Target, a bacterial DUF4440 domain-containing protein: MNNGKSEQELISLSNEKWRWMSECKIDSLNSLFHEKAVFVHMGATMSKEQELDVIRSGRIHYKDVDIQEVSVPFIGETTVILLSKIRLVAVVGGNEVTNPFVVTEVYVKQNDTWMLASLSFTRLLTP

Starting design, a helical minibinder of 65 residues: MEKFSKEFKVILRIMLYAFLDNNSEESKKNFYKMLKKEGYEEDWEPFKKYLDSPELIEELIEKLQ

The two are predicted to dock like this:
Amino acid sequence: MNNGKSEQELISLSNEKWRWMSECKIDSLNSLFHEKAVFVHMGATMSKEQELDVIRSGRIHYKDVDIQEVSVPFIGETTVILLSKIRLVAVVGGNEVTNPFVVTEVYVKQNDTWMLASLSFTRLLTP
Amino acid sequence: MEKFSKEFKVILRIMLYAFLDNNSEESKKNFYKMLKKEGYEEDWEPFKKYLDSPELIEELIEKLQ
């Protein structure tokens, strides 16, 4: 059962995640990411350690995220599939690129704490 | 190119998809810099040829999977 307080908690957490990614707050991201977290970039998968490494090294820099639409469907009380339509300005290997995405973020609640289990970028063919 | 690490292949694929949508000579330079930084400078000349057309870029993306 979804309630407004839990939905707002997840929206706030997702907003903080983008900020932490932009500011390279590796310790905060490490605490948020589930140990088995997987990240999907343009069809390629990365582990938690790989995602943290590309952020830490600046190989991917999440420069600016414009969050345009968000939905927060709950599956039971401990799993959320957060969907956001975003416009991402990223620097990848030194190249600044802007892409429209729908981003899928799967959160699981463990020990009364929400953790990110998966994040997948789906590039929109049109904004 | 078969010797690229798994992690480097992922970065290259992300860069190549972005290059398909918006390419420039400046963005080409960053492929060279990345290859050099990662110790693959000798791969630049064969790599560079793939950047000449969308079809070749897509072929390279497939090779890097």

The site took in the target's strand residues H41, A44, M46, I60, V92, N95, V97 and R123, the helix bearing V54, and loop residues including M42, R59, G93 and G94. The binder's first helix lay across it, with V10 against target A44 and M46, I11 against V54, R59 and I60, and I14 against H41 and V92. Further along, binder M15 met target V92 and G93, Y17 met M42, A18 met V97, and D21 formed a salt bridge with R123. From the second helix, binder S27, N30 and M34 engaged the target's G93 to N95 stretch, and E38 paired with target R59. All structures and effects on binding described here were computed, not measured, and may be mistaken.

The first mutant was N30->S, with the starting design as the baseline. Binder N30, in the second helix, had rested against target G94 and N95, hydrogen bonding to N95 and to the G94 backbone. The mutant scored below the baseline and was dropped. Its placement on the target was too uncertain to show new contacts. Serine is shorter than asparagine and has only a hydroxyl to offer, so it probably could not span the same partners.

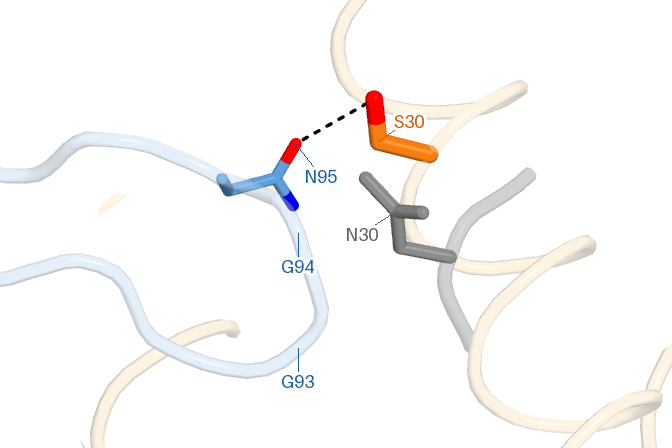
Binder N30->S beside target G93, G94 and N95, with the old side chain in gray, the new one in orange and target residues in blue. In every panel, a dashed line is a polar contact in that particular model; the text counts only contacts that most of the models share.

R13->Q changed a first-helix arginine that had only grazed target A44. The substitution was predicted to be harmful. The glutamine settled against target M42, and binder E7, V10 and I11 picked up contacts with target M46, H41 and V92, respectively. However, binder I14 left target H41, M15 left G93, and N30 lost its hydrogen bond to the G94 backbone. The helix seemed to have shifted, giving up more than it gained, and R13 stayed.

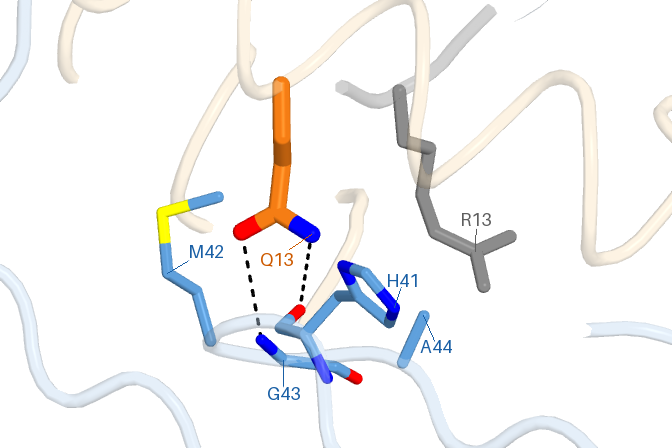
Binder R13->Q with target H41, M42, G43 and A44.

A18->M put a long, flexible side chain where the binder's alanine had sat against target V97. This was expected to reduce affinity. The methionine still touched V97 but found no further partner, while binder V10 lost target A44 and binder M15 lost V92 and G93. A likely explanation was that alanine already filled the available space, and the extra bulk propped the helix away from the surface.

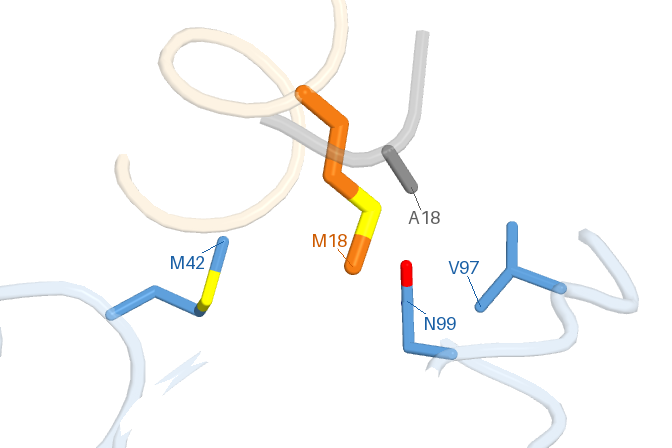
Binder A18->M near target M42, V97 and N99.

In E7->I, a glutamate near the start of the binder's first helix, in marginal contact with target Q50, became isoleucine. The mutant scored above the baseline. I7 packed against Q50 and V54 on the target helix, and binder R13 gained a hydrogen bond to the backbone of target M42. A branched hydrocarbon probably suited V54 and the nonpolar part of Q50 better than a carboxylate, which is costly to take out of water. The design with I7 became the baseline.

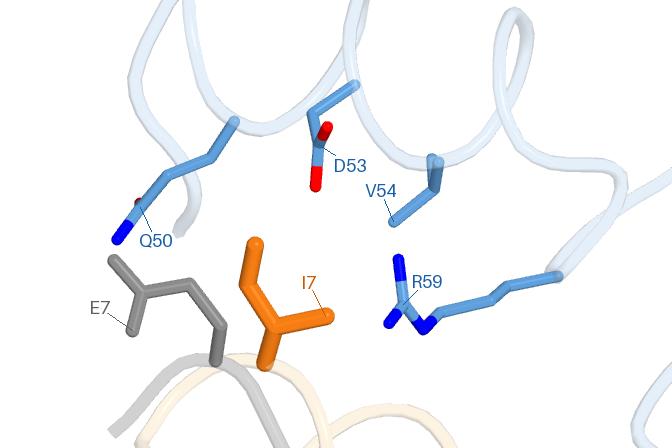
Binder E7->I facing target Q50, D53, V54 and R59.

The next mutant combined M15->Q and F31->E. Binder M15 had lain against target V92 and G93, whereas F31 had only skimmed G93 and N95. Together the substitutions were predicted to be very harmful, and neither was kept. No reliable bound arrangement emerged. Both replaced hydrophobic side chains with polar ones near the same target loop, and F31 may also have helped hold the binder's helices together, but this mutant could not separate their effects.

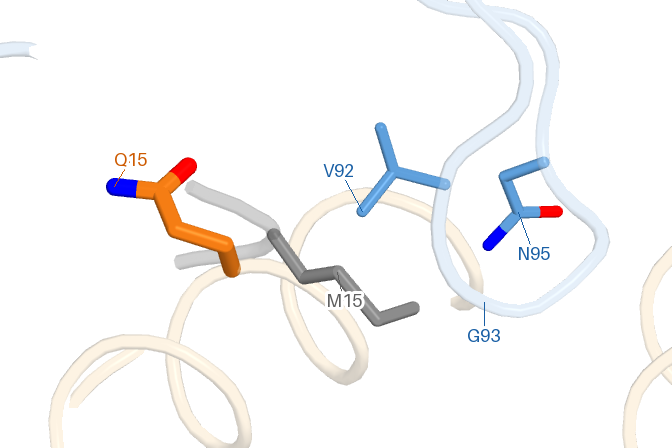
Binder M15->Q, overlaid on the baseline pose, with target V92, G93 and N95.

F19->V shrank a first-helix aromatic residue that had made only glancing contact with target N95. It scored far below the baseline. The valine had no consistent target partner, and binder V10 lost its contact with target M46. These small changes did not explain so large a drop. Possibly the phenylalanine supported the binder's own fold, a job for which valine is both smaller and less suited to a helix.

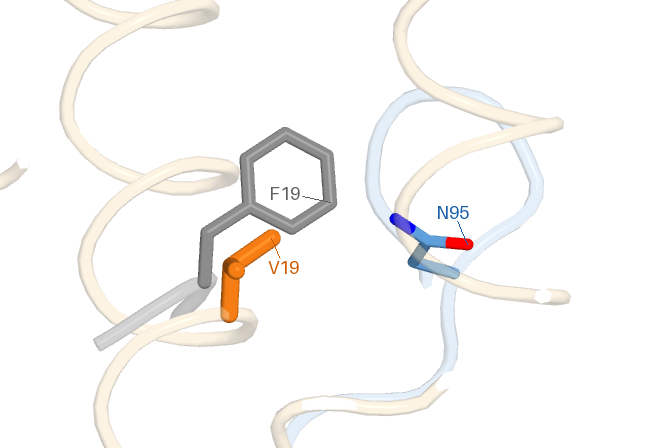
Binder F19->V and target N95.

D21->E lengthened by one methylene the binder's acidic partner in the salt bridge with target R123. The change was expected to enhance affinity. E21 made the same salt bridge, so the contacts alone did not account for the gain. The longer side chain may have met the arginine at a more comfortable angle, and glutamate also favors helices more than aspartate does. E21 joined I7 in the baseline.

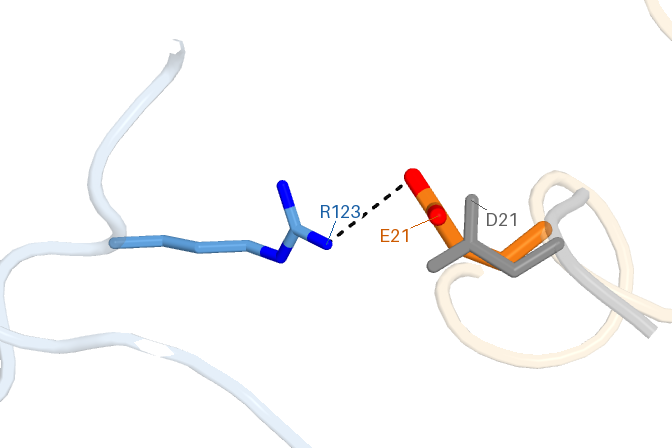
Binder D21->E opposite target R123.

M15->Q was then made alone, replacing the binder methionine that lay on target V92 and G93. This mutant scored below the baseline. The glutamine hydrogen bonded to the V92 backbone and to N95, and also leaned on N95. Those bonds probably did not repay the cost of stripping water from an amide and giving up methionine's nonpolar packing. The drop was smaller than with F31->E alongside, although the two mutants had different baselines.

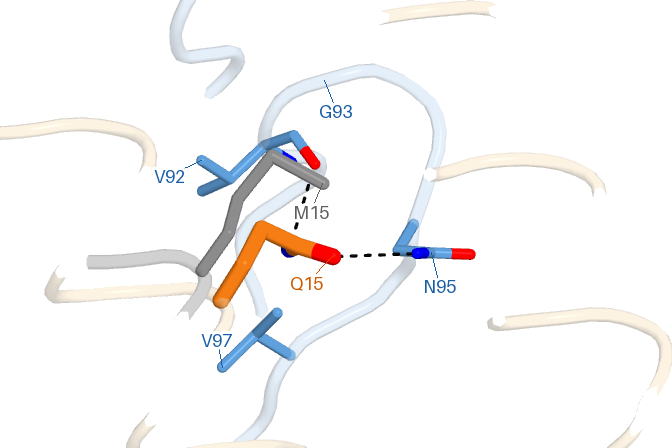
Binder M15->Q among target V92, G93, N95 and V97.

K6->L placed a hydrophobic residue next to the binder's I7, where lysine had just brushed target T45 and Q50. A large loss of affinity was predicted, and the binder could not be placed with confidence. Position 6 sat at the rim of the interface and probably faced mostly water. A leucine there may have had little to bury itself against, or may have encouraged a competing arrangement of the helices.

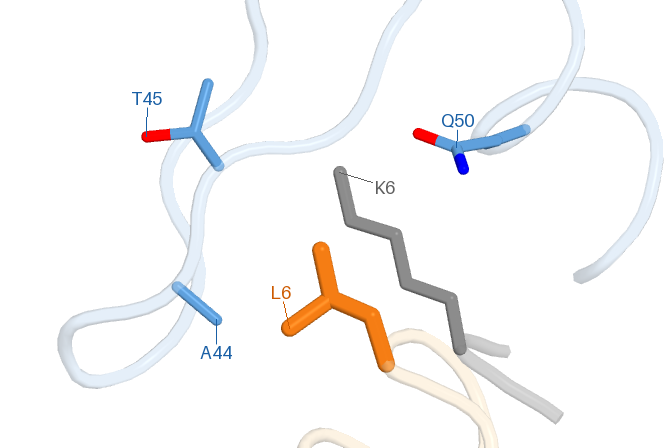
Binder K6->L near target A44, T45 and Q50.

With V10->W, the largest side chain replaced a binder valine that had been seated on target A44 and M46. The result scored far below the baseline. The tryptophan nevertheless touched target H41, A44, M46 and I60 and hydrogen bonded to the backbone of H41 and M42. Binder I7 also reached target M46, but binder Y17 lost M42. Accommodating the ring may have strained the fit further along the helix, and a longer list of contacts did not mean better predicted binding.

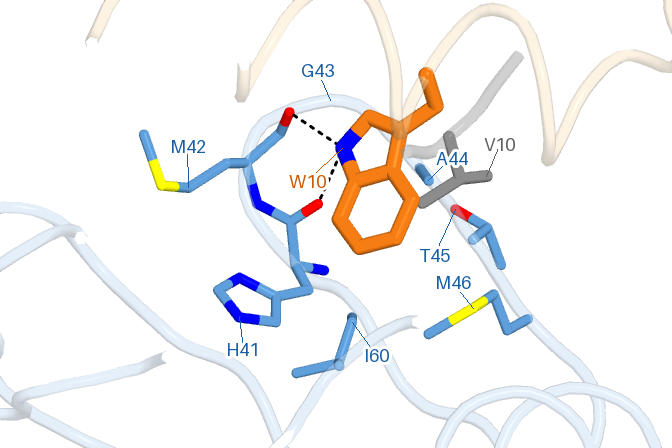
Binder V10->W with target H41, M42, A44, M46 and I60.

E21->S and S27->D were introduced together. Binder E21 had held the salt bridge to target R123, and S27 had made a backbone hydrogen bond to target N95. The pair was expected to reduce affinity sharply, and it gave no dependable model of the complex. Serine could not replace the charge at position 21, and aspartate may have disturbed the start of the second helix. Either or both could have been responsible.

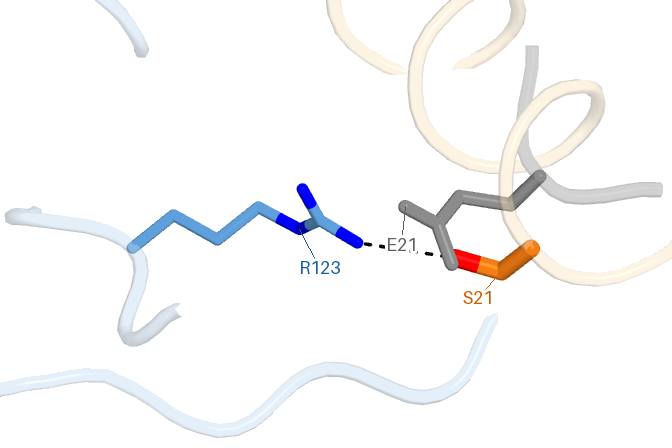
Binder E21->S beside target R123.

P46->E lay in the binder's third helix, where the proline had made no lasting contact with the target. The substitution was predicted to be strongly harmful, and the binding mode became uncertain. Interface contacts offered no explanation. Proline restricts the backbone and can set where a helix starts or bends, so its removal may have changed how the third helix supported the other two.

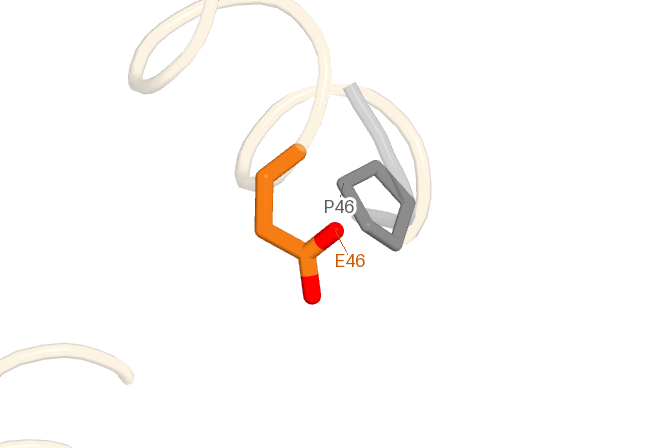
Binder P46->E, overlaid on the baseline pose, with no target residue near enough to be drawn.

S27->L altered the second-helix serine that had formed the backbone hydrogen bond with target N95. The mutant scored well below the baseline, a large drop that left no trustworthy pose to inspect. A backbone bond can in principle survive a change of side chain, but it depends on local geometry. The small serine may have allowed a close approach or a helix start that leucine did not, and the earlier mutant containing aspartate here was at least compatible with that idea.

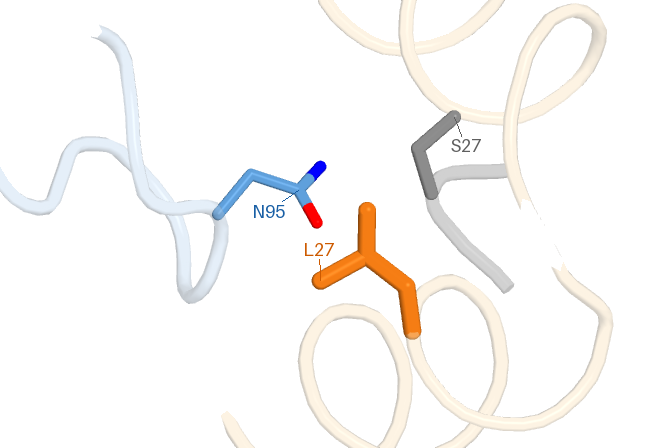
Binder S27->L, overlaid on the baseline pose, next to target N95.

Another mutant paired I7->W with I11->T, one helical turn apart. Binder I7 had contacted target Q50 and V54, and I11 by this stage lay against R59, I60 and V92. Predicted affinity fell steeply, and the complex was too uncertain for its contacts to be read. Tryptophan may have crowded the target helix while threonine brought a hydroxyl into a largely nonpolar patch, though neither could be blamed individually. Both isoleucines stayed.

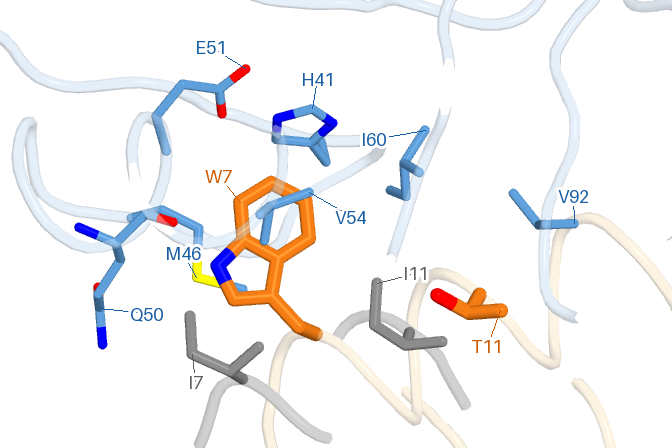
Binder I7->W and I11->T with target M46, Q50, V54, I60 and V92.

K6->E and M34->F came as a pair. Binder K6 had been at the edge of target T45 and Q50, and M34, in the second helix, had rested on G93. The combination was predicted to be helpful. E6 only grazed Q50, F34 kept the contact with G93, and binder I14 gained one with target M42. Glycine leaves its backbone exposed, which may have suited a flat aromatic ring, while glutamate kept position 6 charged and water-friendly, as leucine had not. Neither substitution was tested alone, so the credit could not be divided. Both entered the baseline.

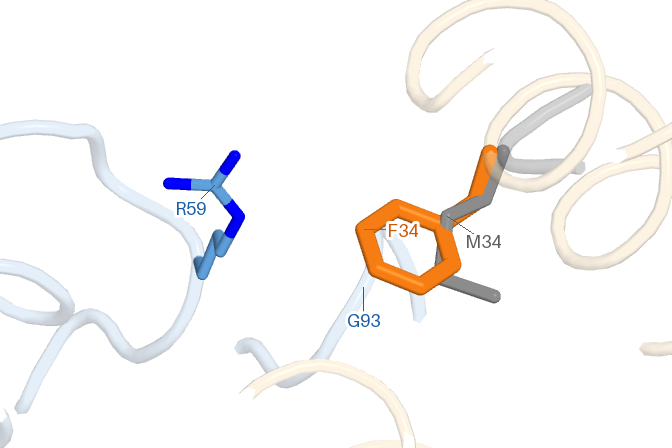
Binder M34->F with target R59 and G93.

M15->Q was made again on this baseline, in which the binder's methionine contacted only target G93. It scored far below the baseline, and this time no convincing bound structure was obtained. The direction matched the earlier results, again suggesting that a nonpolar side chain suited this spot. The penalty was greater than for the previous single substitution, perhaps because M15 and F34 now worked together over G93, but the contacts did not establish that.

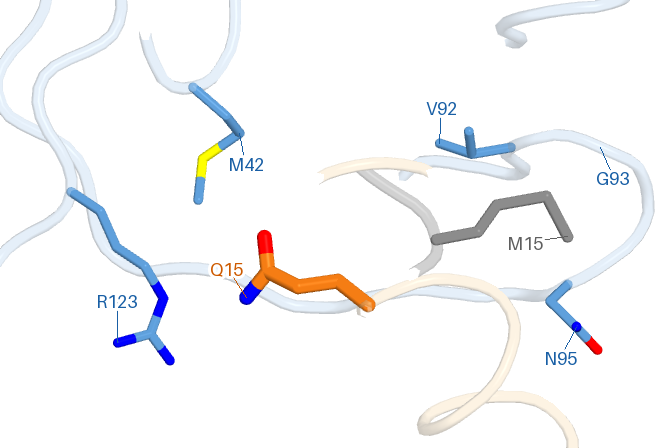
Binder M15->Q, overlaid on the baseline pose, with target M42, V92, G93, N95 and R123.

I11->V trimmed one carbon from the binder isoleucine that sat against target R59, I60 and V92. The change was predicted to be harmless, scoring about level with the baseline. Valine made only light contact with those residues and G93. Elsewhere, binder M15 gained packing with target N95 and E38 with R59, while binder N30 lost its packing against N95. Small adjustments seemed to have offset the looser fit. With no clear gain, the baseline kept I11.

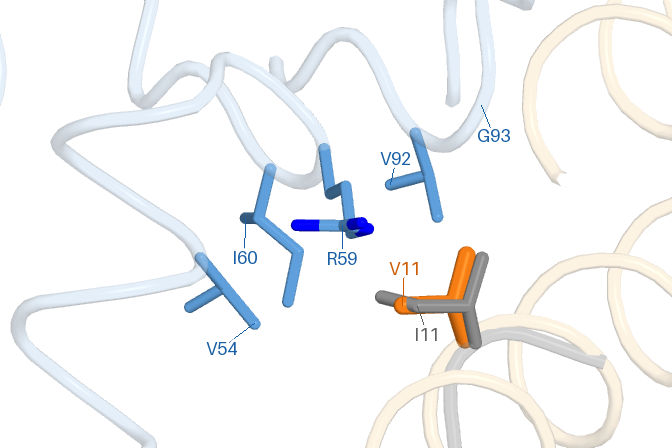
Binder I11->V among target V54, R59, I60, V92 and G93.

I11->K put a positive charge at the same binder position, in place of the isoleucine touching target R59, I60 and V92. This was expected to reduce affinity greatly, and the binder had no well-defined position on the target. The lysine would probably have been partly buried against I60 and V92 and close to the like charge of R59. Taken with the valine result, this suggested that nonpolar character mattered more here than exact size.

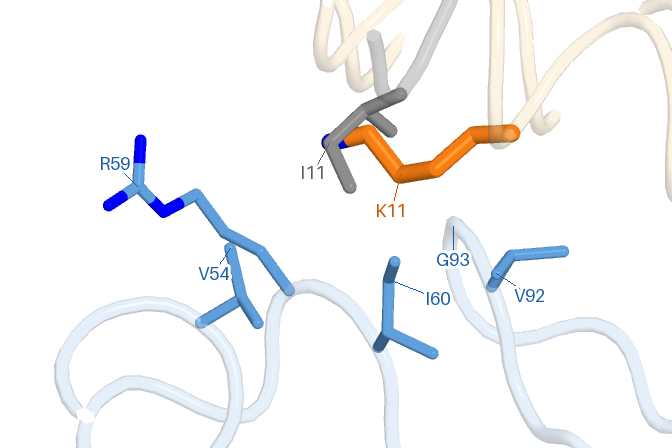
Binder I11->K among target V54, R59, I60, V92 and G93.

The best design overall carried K6->E, E7->I, D21->E and M34->F. It scored far above the starting design, and its interface was predicted with confidence.

Final design: MEKFSEIFKVILRIMLYAFLENNSEESKKNFYKFLKKEGYEEDWEPFKKYLDSPELIEELIEKLQ

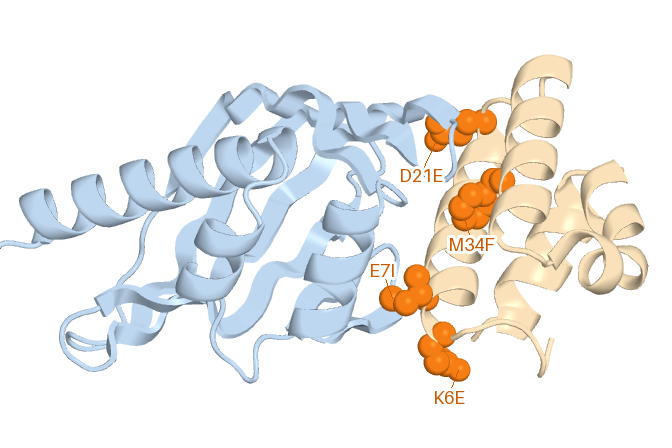
The whole final complex, with the target in pale blue, the binder in pale orange and the side chains that differ from the start as orange spheres.

For this target, the predictions favored a helix presenting a ridge of mostly medium-sized nonpolar side chains. Binder I7 covered target Q50 and V54, V10 covered A44 and M46, I11 covered R59, I60 and V92, and I14 covered H41, M42 and V92, with valine also tolerated at position 11. The ridge continued through Y17 on target M42 and a small A18 on V97. Over target G93, the favored design placed the hydrophobic M15 and F34, the latter supported only jointly with E6.

Polar contacts bordered that ridge. Glutamate was preferred to aspartate at binder position 21 opposite target R123, and the untested E38 paired with target R59. Binder R13 bonded to the backbone of target M42, while S27 and N30 bonded to N95. The predictions disfavored much bulkier residues at binder positions 10, 18 and 27, lysine at 11, glutamine at 13 or 15, serine at 30, and leucine in place of a charged residue at 6. They also favored keeping F19 and P46, which had little or no contact with the target but may have maintained the binder's shape.